# Substitutions in a minibinder modelled against MraZ

Target, the transcriptional regulator MraZ: MFRGATLVNLDSKGRLSVPTRYREQLLENAAGQMVCTIDIYHPCLLLYPLPEWEIIEQKLSRLSSMNPVERRVQRLLLGHASECQMDGAGRLLIAPVLRQHAGLTKEVMLVGQFNKFELWDETTWHQQVKEDIDAEQLATGDLSERLQDLSL

Starting design, a 93-residue minibinder: SENEKALKIFKELLKELRERGASEEVIDLFIDQFKFLYKASKKLAGKGKAYTLKQYFRRLRTYGNSFQYIDDISDEDVKIVKDVFEKLKPKVQ

Co-folded model of the target and the binder:
Amino acid sequence: MFRGATLVNLDSKGRLSVPTRYREQLLENAAGQMVCTIDIYHPCLLLYPLPEWEIIEQKLSRLSSMNPVERRVQRLLLGHASECQMDGAGRLLIAPVLRQHAGLTKEVMLVGQFNKFELWDETTWHQQVKEDIDAEQLATGDLSERLQDLSL
Amino acid sequence: SENEKALKIFKELLKELRERGASEEVIDLFIDQFKFLYKASKKLAGKGKAYTLKQYFRRLRTYGNSFQYIDDISDEDVKIVKDVFEKLKPKVQ
Repeated sequence: MFRGATLVNLDSKGRLSVPTRYREQLLENAAGQMVCTIDIYHPCLLLYPLPEWEIIEQKLSRLSSMNPVERRVQRLLLGHASECQMDGAGRLLIAPVLRQHAGLTKEVMLVGQFNKFELWDETTWHQQVKEDIDAEQLATGDLSERLQDLSL
Repeated sequence: SENEKALKIFKELLKELRERGASEEVIDLFIDQFKFLYKASKKLAGKGKAYTLKQYFRRLRTYGNSFQYIDDISDEDVKIVKDVFEKLKPKVQ
């Protein structure tokens, strides 16, 4: 399970430094192979260990049959999917088109999200957090049942 | 063992790269990456989780495909790498 946000560097060649605490787990469970794609809804990237991506691919293969919206999601996620292999220094090369999509610069926020990561430009991440907090303060009274059960 | 099979295929990969004139930088990058994968697989072998030959091949191919994004690696080297993996693919299946 991946959680928390870690500031990492993207070098001039587009290589992202994976935090040391994740490297052994990724080597054991995924042989250091990852898949990076776009997020459809936010200006960030999704980064999955290969076994977790394969589960997502299976789910995507089931969406294609009857719904144009679902087909569009397939094309966007599969069409941008890029395999990455962690090197001996613990780095992943992020494809240029993906770096452009998320507006990545030298400082990247690696955000753990259970079975995957999100990759955000640091500035964009902080702005998104501010917007999320503002939106939550404006959303009154009508929490979903699952949010009410969370008991924050 | 799968690690031994991987070493044999890797030696063929290096031979093919050299015969086609790949730069020494590309050769060294693959040697470093194979050593890294081999060390990781050997550590996992005690848990019955050594990498298979197909996993080694796919990971080396993914690593080599990333060279197209590296300014210091020539278009000729990128083409050589692609051609070598296509040639070796039948031997892994």

The modelled site on MraZ centred on a strand and the following loop, from Glu83 to Gly88. Around them the target presented nonpolar side chains (Leu27, Leu50, Leu93, Pro96), acidic ones (Glu24, Glu28, Glu54) and the basic Lys13. The binder met this surface with its second and third helices and adjoining loops.

All structures and binding outcomes were computed by a predictive model, and none was measured. Each mutant was built on and compared with the current lead, initially the starting design.

## 1. Threonine in place of Phe36

Phe36, in the binder's second helix, rested against target Leu27, Asp87 and Gly88. Threonine here was predicted to destabilize the complex and was not kept. The mutant could not be placed reliably on MraZ. A small, polar side chain probably could not cover the leucine and loop surface as the flat ring had.

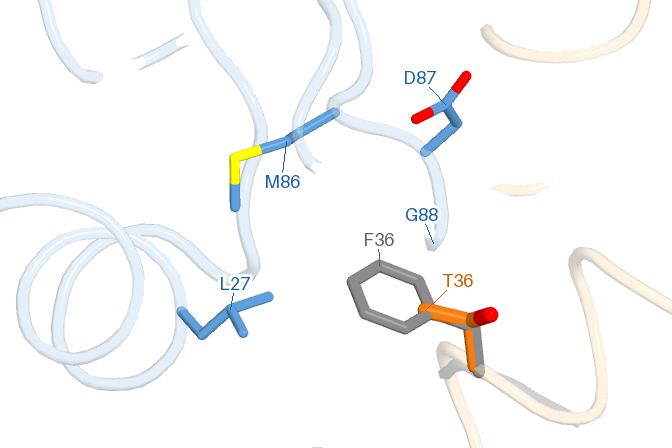
Threonine (orange) in place of binder Phe36 (gray), overlaid on the earlier design's pose, with target Leu27, Met86, Asp87 and Gly88 in blue. Each close-up shows one of several predicted models, with close polar atoms joined by dashes; only those that persist from model to model count as bonds in the text.

## 2. Histidine in place of Lys47

Further along that helix, binder Lys47 formed a salt bridge with target Glu28. Predicted affinity fell with histidine, and the starting design remained the current lead. No dependable binding geometry emerged. Histidine is shorter than lysine and mostly uncharged at neutral pH, which likely made it a poorer partner for the carboxylate.

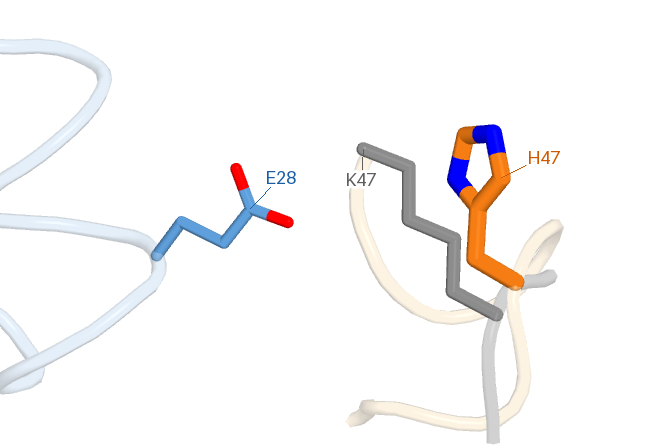
Histidine in place of binder Lys47, with target Glu28.

## 3. Valine in place of Gln33

The binder's Gln33, also in the second helix, hydrogen-bonded to the backbone of target Met86. The valine mutant underperformed in silico and was set aside. Its position on the target was uncertain, but valine's side chain cannot form hydrogen bonds, so loss of the backbone link was a plausible cause.

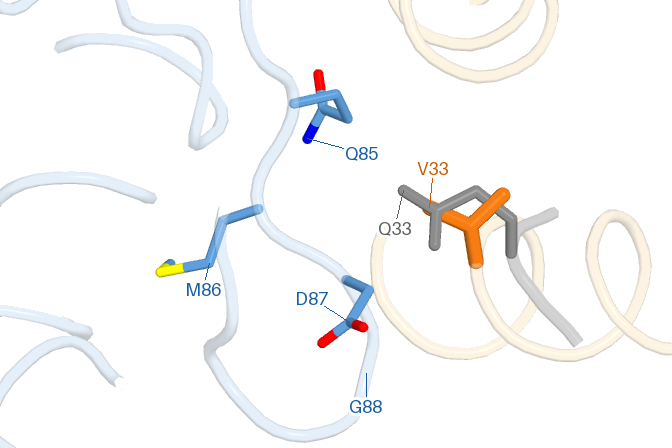
Valine in place of binder Gln33, with target Gln85, Met86, Asp87 and Gly88.

## 4. Glutamate in place of Arg58

From the binder's third helix, Arg58 lay against target Leu50 and formed salt bridges with target Glu54 and Glu83. The charge reversal was favored by the calculation, and this mutant became the current lead. Glu58 only grazed target Gln33, while binder Arg61 gained a salt bridge with target Glu83. That pairing may have offset the lost interactions, although the contacts did not explain a net gain.

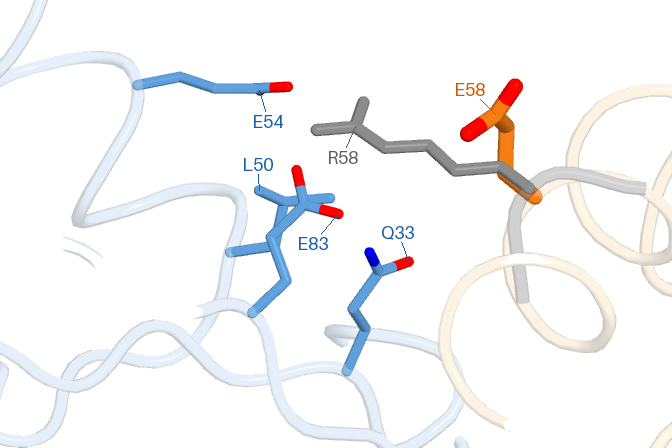
Glutamate in place of binder Arg58, with target Gln33, Leu50, Glu54 and Glu83.

## 5. Glutamine in place of Ser66

Ser66, in the binder's third helix, made only marginal contact with target Leu93. With glutamine the modelled interface improved, and the substitution was carried forward alongside Glu58. Gln66 hydrogen-bonded to the backbone of target Glu83, Gln85 and Leu93 and nestled against Cys84 and Leu93. Its longer side chain apparently delivered an amide to strand backbone groups beyond serine's reach.

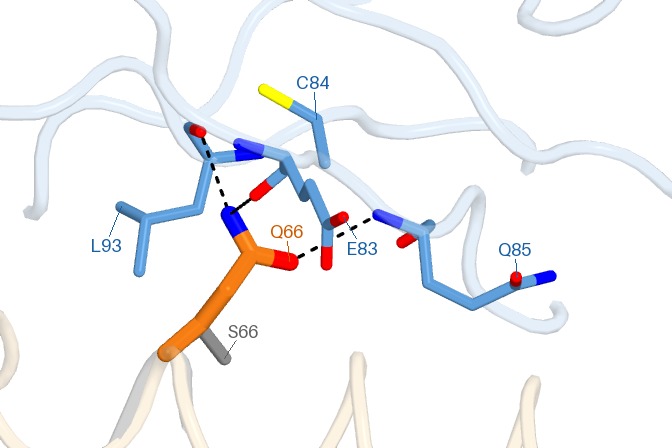
Glutamine in place of binder Ser66, with target Glu83, Cys84, Gln85 and Leu93.

## 6. Lysine in place of Leu44, isoleucine in place of Thr62

Binder Leu44, in the second helix, touched target Glu28. Binder Thr62, in the third, hydrogen-bonded to target Gln33 and also contacted Glu83 and Gln85. Together the substitutions lowered predicted affinity, and neither was retained.

Lys44 formed a salt bridge with target Glu28, but binder Lys47 lost its own, Lys49 lost its packing there, and Tyr51 lost its hydrogen bond to target Leu27. Ile62 lay along target Glu83, Cys84 and Gln85 without hydrogen bonding. Competition among lysines, removal of the threonine hydroxyl, or both could have been responsible.

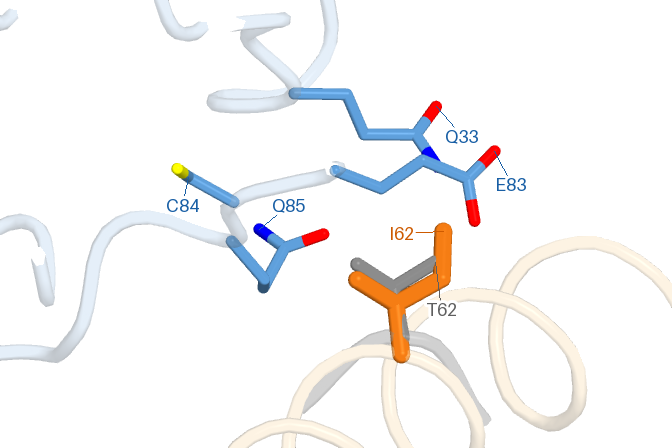
Isoleucine in place of binder Thr62, with target Gln33, Glu83, Cys84 and Gln85.

## 7. Aspartate in place of Ile70

Ile70, in the loop after the binder's third helix, contacted target Leu93. Aspartate left predicted affinity essentially unchanged, and the current lead stood. Asp70 formed a salt bridge with target Lys13, while binder Gln66 lost its hydrogen bond to the backbone of target Glu83. The gains and losses seemed to cancel.

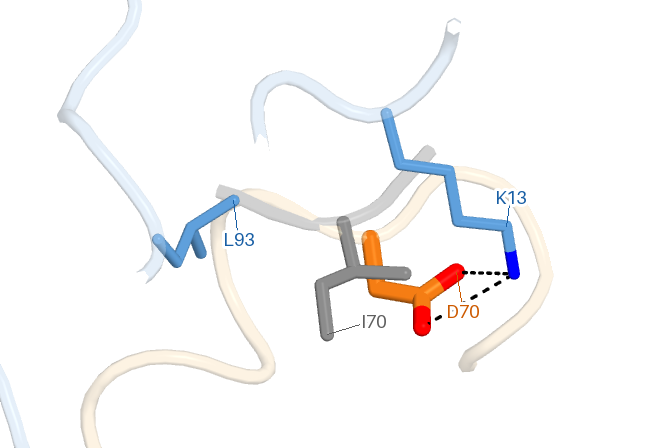
Aspartate in place of binder Ile70, with target Lys13 and Leu93.

## 8. Methionine in place of Tyr51, leucine in place of Thr62

Tyr51, in the loop between the binder's second and third helices, hydrogen-bonded to the backbone of target Leu27, and binder Thr62 did so to target Gln33. This mutant was strongly disfavored by the calculation and was dropped. It yielded no trustworthy arrangement of the complex. Each substitution removed a hydroxyl and changed the side chain's shape, so either may have spoiled the fit.

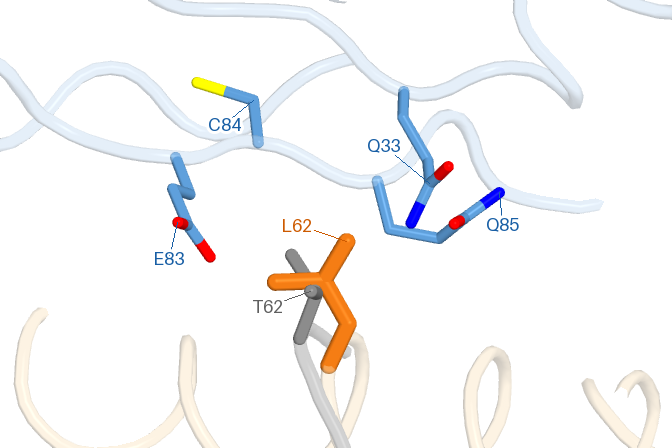
Leucine in place of binder Thr62, with target Gln33, Glu83, Cys84 and Gln85.

## 9. Tyrosine in place of Gln66

Binder Gln66 hydrogen-bonded to the target backbone at Glu83, Gln85 and Leu93. The modelled interface deteriorated sharply with tyrosine, so glutamine stayed. The mutant's binding mode was unresolved. A bulky, rigid ring probably could neither fit against the strands nor reproduce the amide's hydrogen bonds.

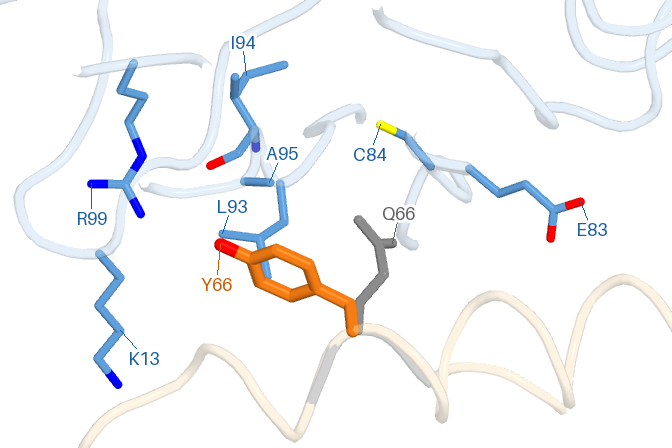
Tyrosine in place of binder Gln66, overlaid on the earlier design's pose, with target residues including Glu83, Cys84, Leu93 and Arg99.

## 10. Proline in place of Lys47, leucine in place of Thr62

Binder Lys47 paired with target Glu28, while binder Thr62 sat among target Gln33, Glu83 and Gln85. Predicted affinity fell steeply, and the current lead was kept. New contacts could not be assigned with confidence. Proline removes the charge and may have distorted the helix, while leucine may have crowded the target strand. Their effects could not be separated.

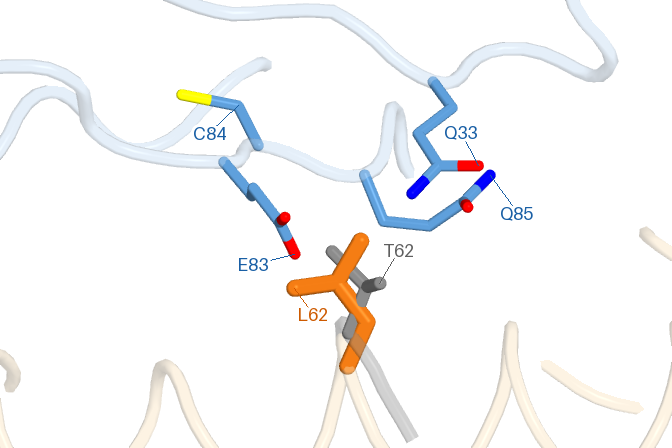
Leucine in place of binder Thr62, shown with target Gln33 and Glu83 to Gln85.

## 11. Arginine in place of Glu58, alanine in place of Arg59

In the current lead's third helix, Glu58 had no persistent target contact, and Arg59 leaned on target Ala31 and Gln85. The pair of substitutions was predicted to stabilize the complex greatly, and the mutant became the current lead.

The restored Arg58 again met target Leu50 and formed salt bridges with Glu54 and Glu83. Ala59 settled against target Gln33, which lost its hydrogen bond to binder Thr62, and binder Tyr51 gained packing against target Leu27. Since arginine at 58 had earlier trailed glutamate, its value may have depended on a small, neutral neighbour or on Gln66. Neither substitution was tested alone in this background.

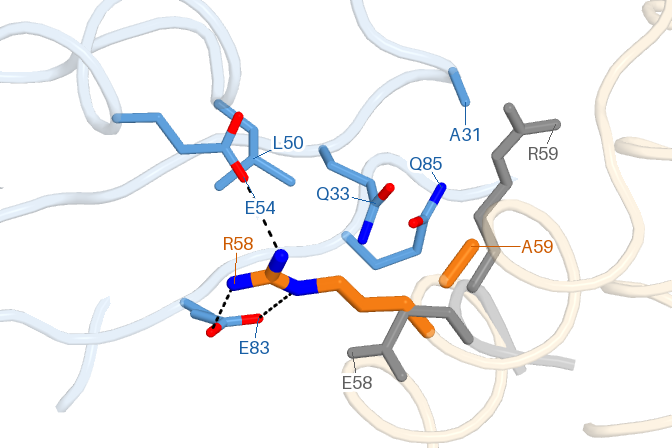
Arginine in place of binder Glu58 and alanine in place of Arg59, with target Ala31, Gln33, Leu50, Glu54, Glu83 and Gln85.

## 12. Asparagine in place of Tyr51, leucine in place of Tyr63

Binder Tyr51 covered target Leu27 and Ala31 and hydrogen-bonded to the Leu27 backbone. Binder Tyr63, in the third helix, rested on target Gln85. The mutant underperformed in silico and was not pursued.

Both new side chains merely brushed those partners. Binder Ala59 gained contact with target Gln85, but Phe36 lost target Met86, and Gln66 lost its packing against target Cys84 and its bond to the Gln85 backbone. Removing the rings may have loosened the wider interface, though neither substitution could be singled out.

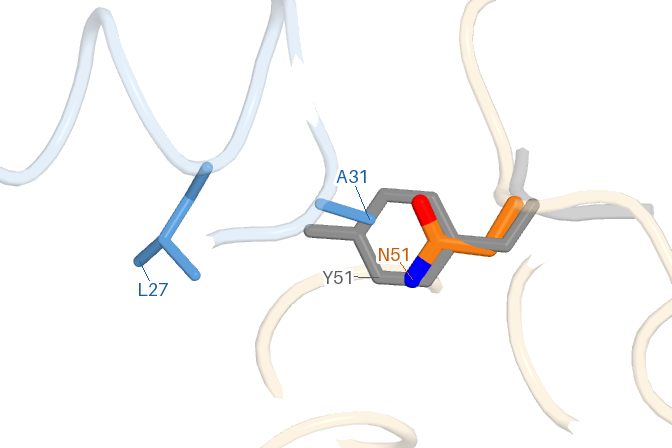
Asparagine in place of binder Tyr51, with target Leu27 and Ala31.

## 13. Leucine in place of Asn3, phenylalanine in place of Ile9

Asn3 and Ile9 lay in the binder's first helix and had no lasting contact with MraZ. The calculation was largely indifferent to these substitutions, which were not adopted. The new residues also stayed off the target, the likely reason they mattered little.

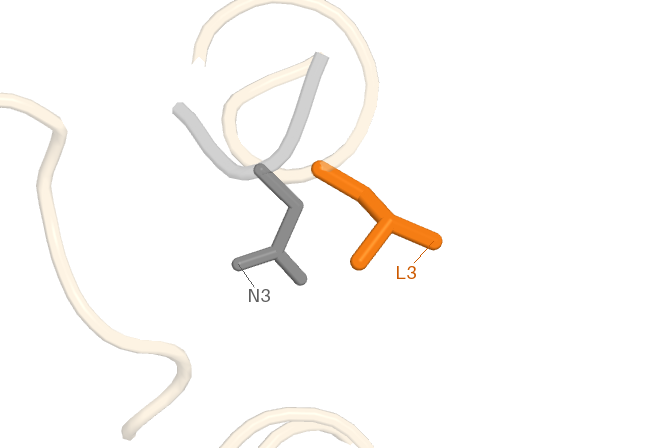
Leucine in place of binder Asn3, with no target residue near enough to be drawn.

## 14. Lysine in place of Glu19

Glu19, also in the binder's first helix, had no regular partner on the target. The lysine mutant performed on a par with the current lead in silico and did not replace it. Lys19 found no partner either, suggesting that charge here had little bearing on the interface.

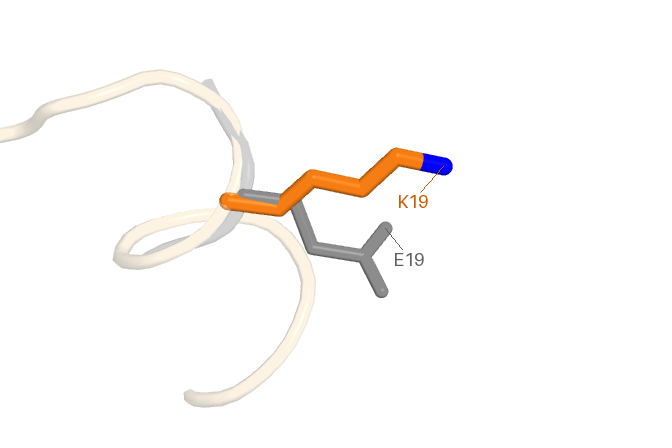
Lysine in place of binder Glu19, with no target residue close enough to appear.

## 15. Aspartate in place of Tyr69

Tyr69, late in the binder's third helix, spanned target Leu93, Ala95 and Pro96. Predicted affinity held roughly steady with aspartate, and tyrosine was retained. Asp69 touched only target Pro96, which implied that the ring's broader packing contributed little.

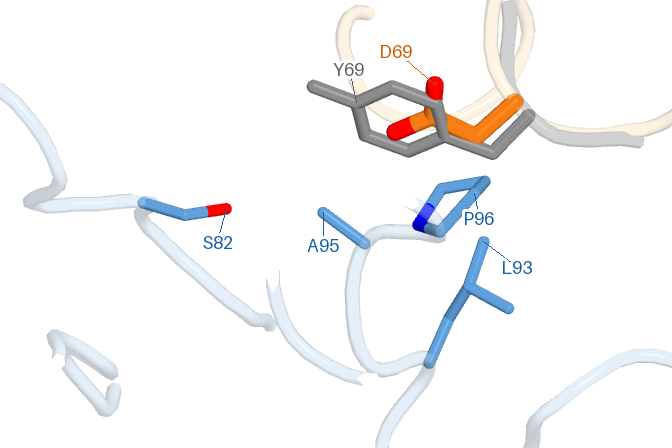
Aspartate in place of binder Tyr69, with target Ser82, Leu93, Ala95 and Pro96.

## Final design and preferences of the site

Mutant 11 was the best design overall and far outperformed the start in silico. It differed from the start only by alanine in place of Arg59 and glutamine in place of Ser66.

Final sequence: SENEKALKIFKELLKELRERGASEEVIDLFIDQFKFLYKASKKLAGKGKAYTLKQYFRALRTYGNQFQYIDDISDEDVKIVKDVFEKLKPKVQ

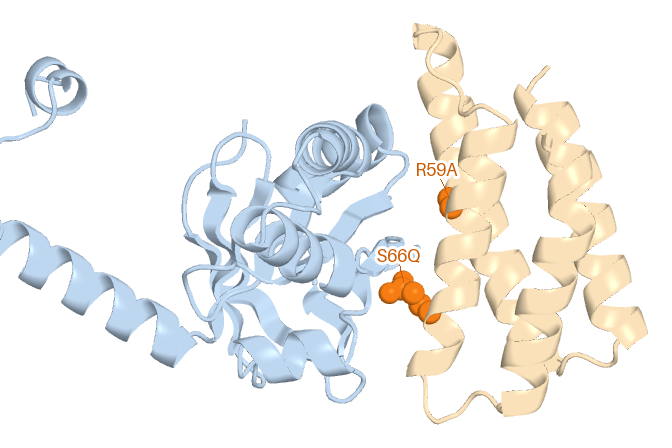
The final complex, with MraZ pale blue, the binder pale orange and side chains that differ from the start as orange spheres.

The predictions favored a binder that reached the target's backbone with polar groups: glutamine at 66 for target Gln85 and Leu93, and glutamine at 33 for target Met86. They also favored phenylalanine at 36 over target Leu27 and the Met86 to Gly88 loop, and lysine at 47 opposite target Glu28. Paired substitutions gave less direct support to tyrosines at binder positions 51 and 63, threonine at 62 against the central strand, and arginine at 58 facing target Glu54 and Glu83 when alanine occupied 59.

The predictions argued against threonine at binder position 36, valine at 33, histidine at 47 and especially tyrosine at 66. Every combination that put a larger aliphatic residue at 62 was also disfavored, including those with lysine at 44 or proline at 47. Aspartate at 69 or 70 and the tested changes to the first helix were tolerated without predicted benefit.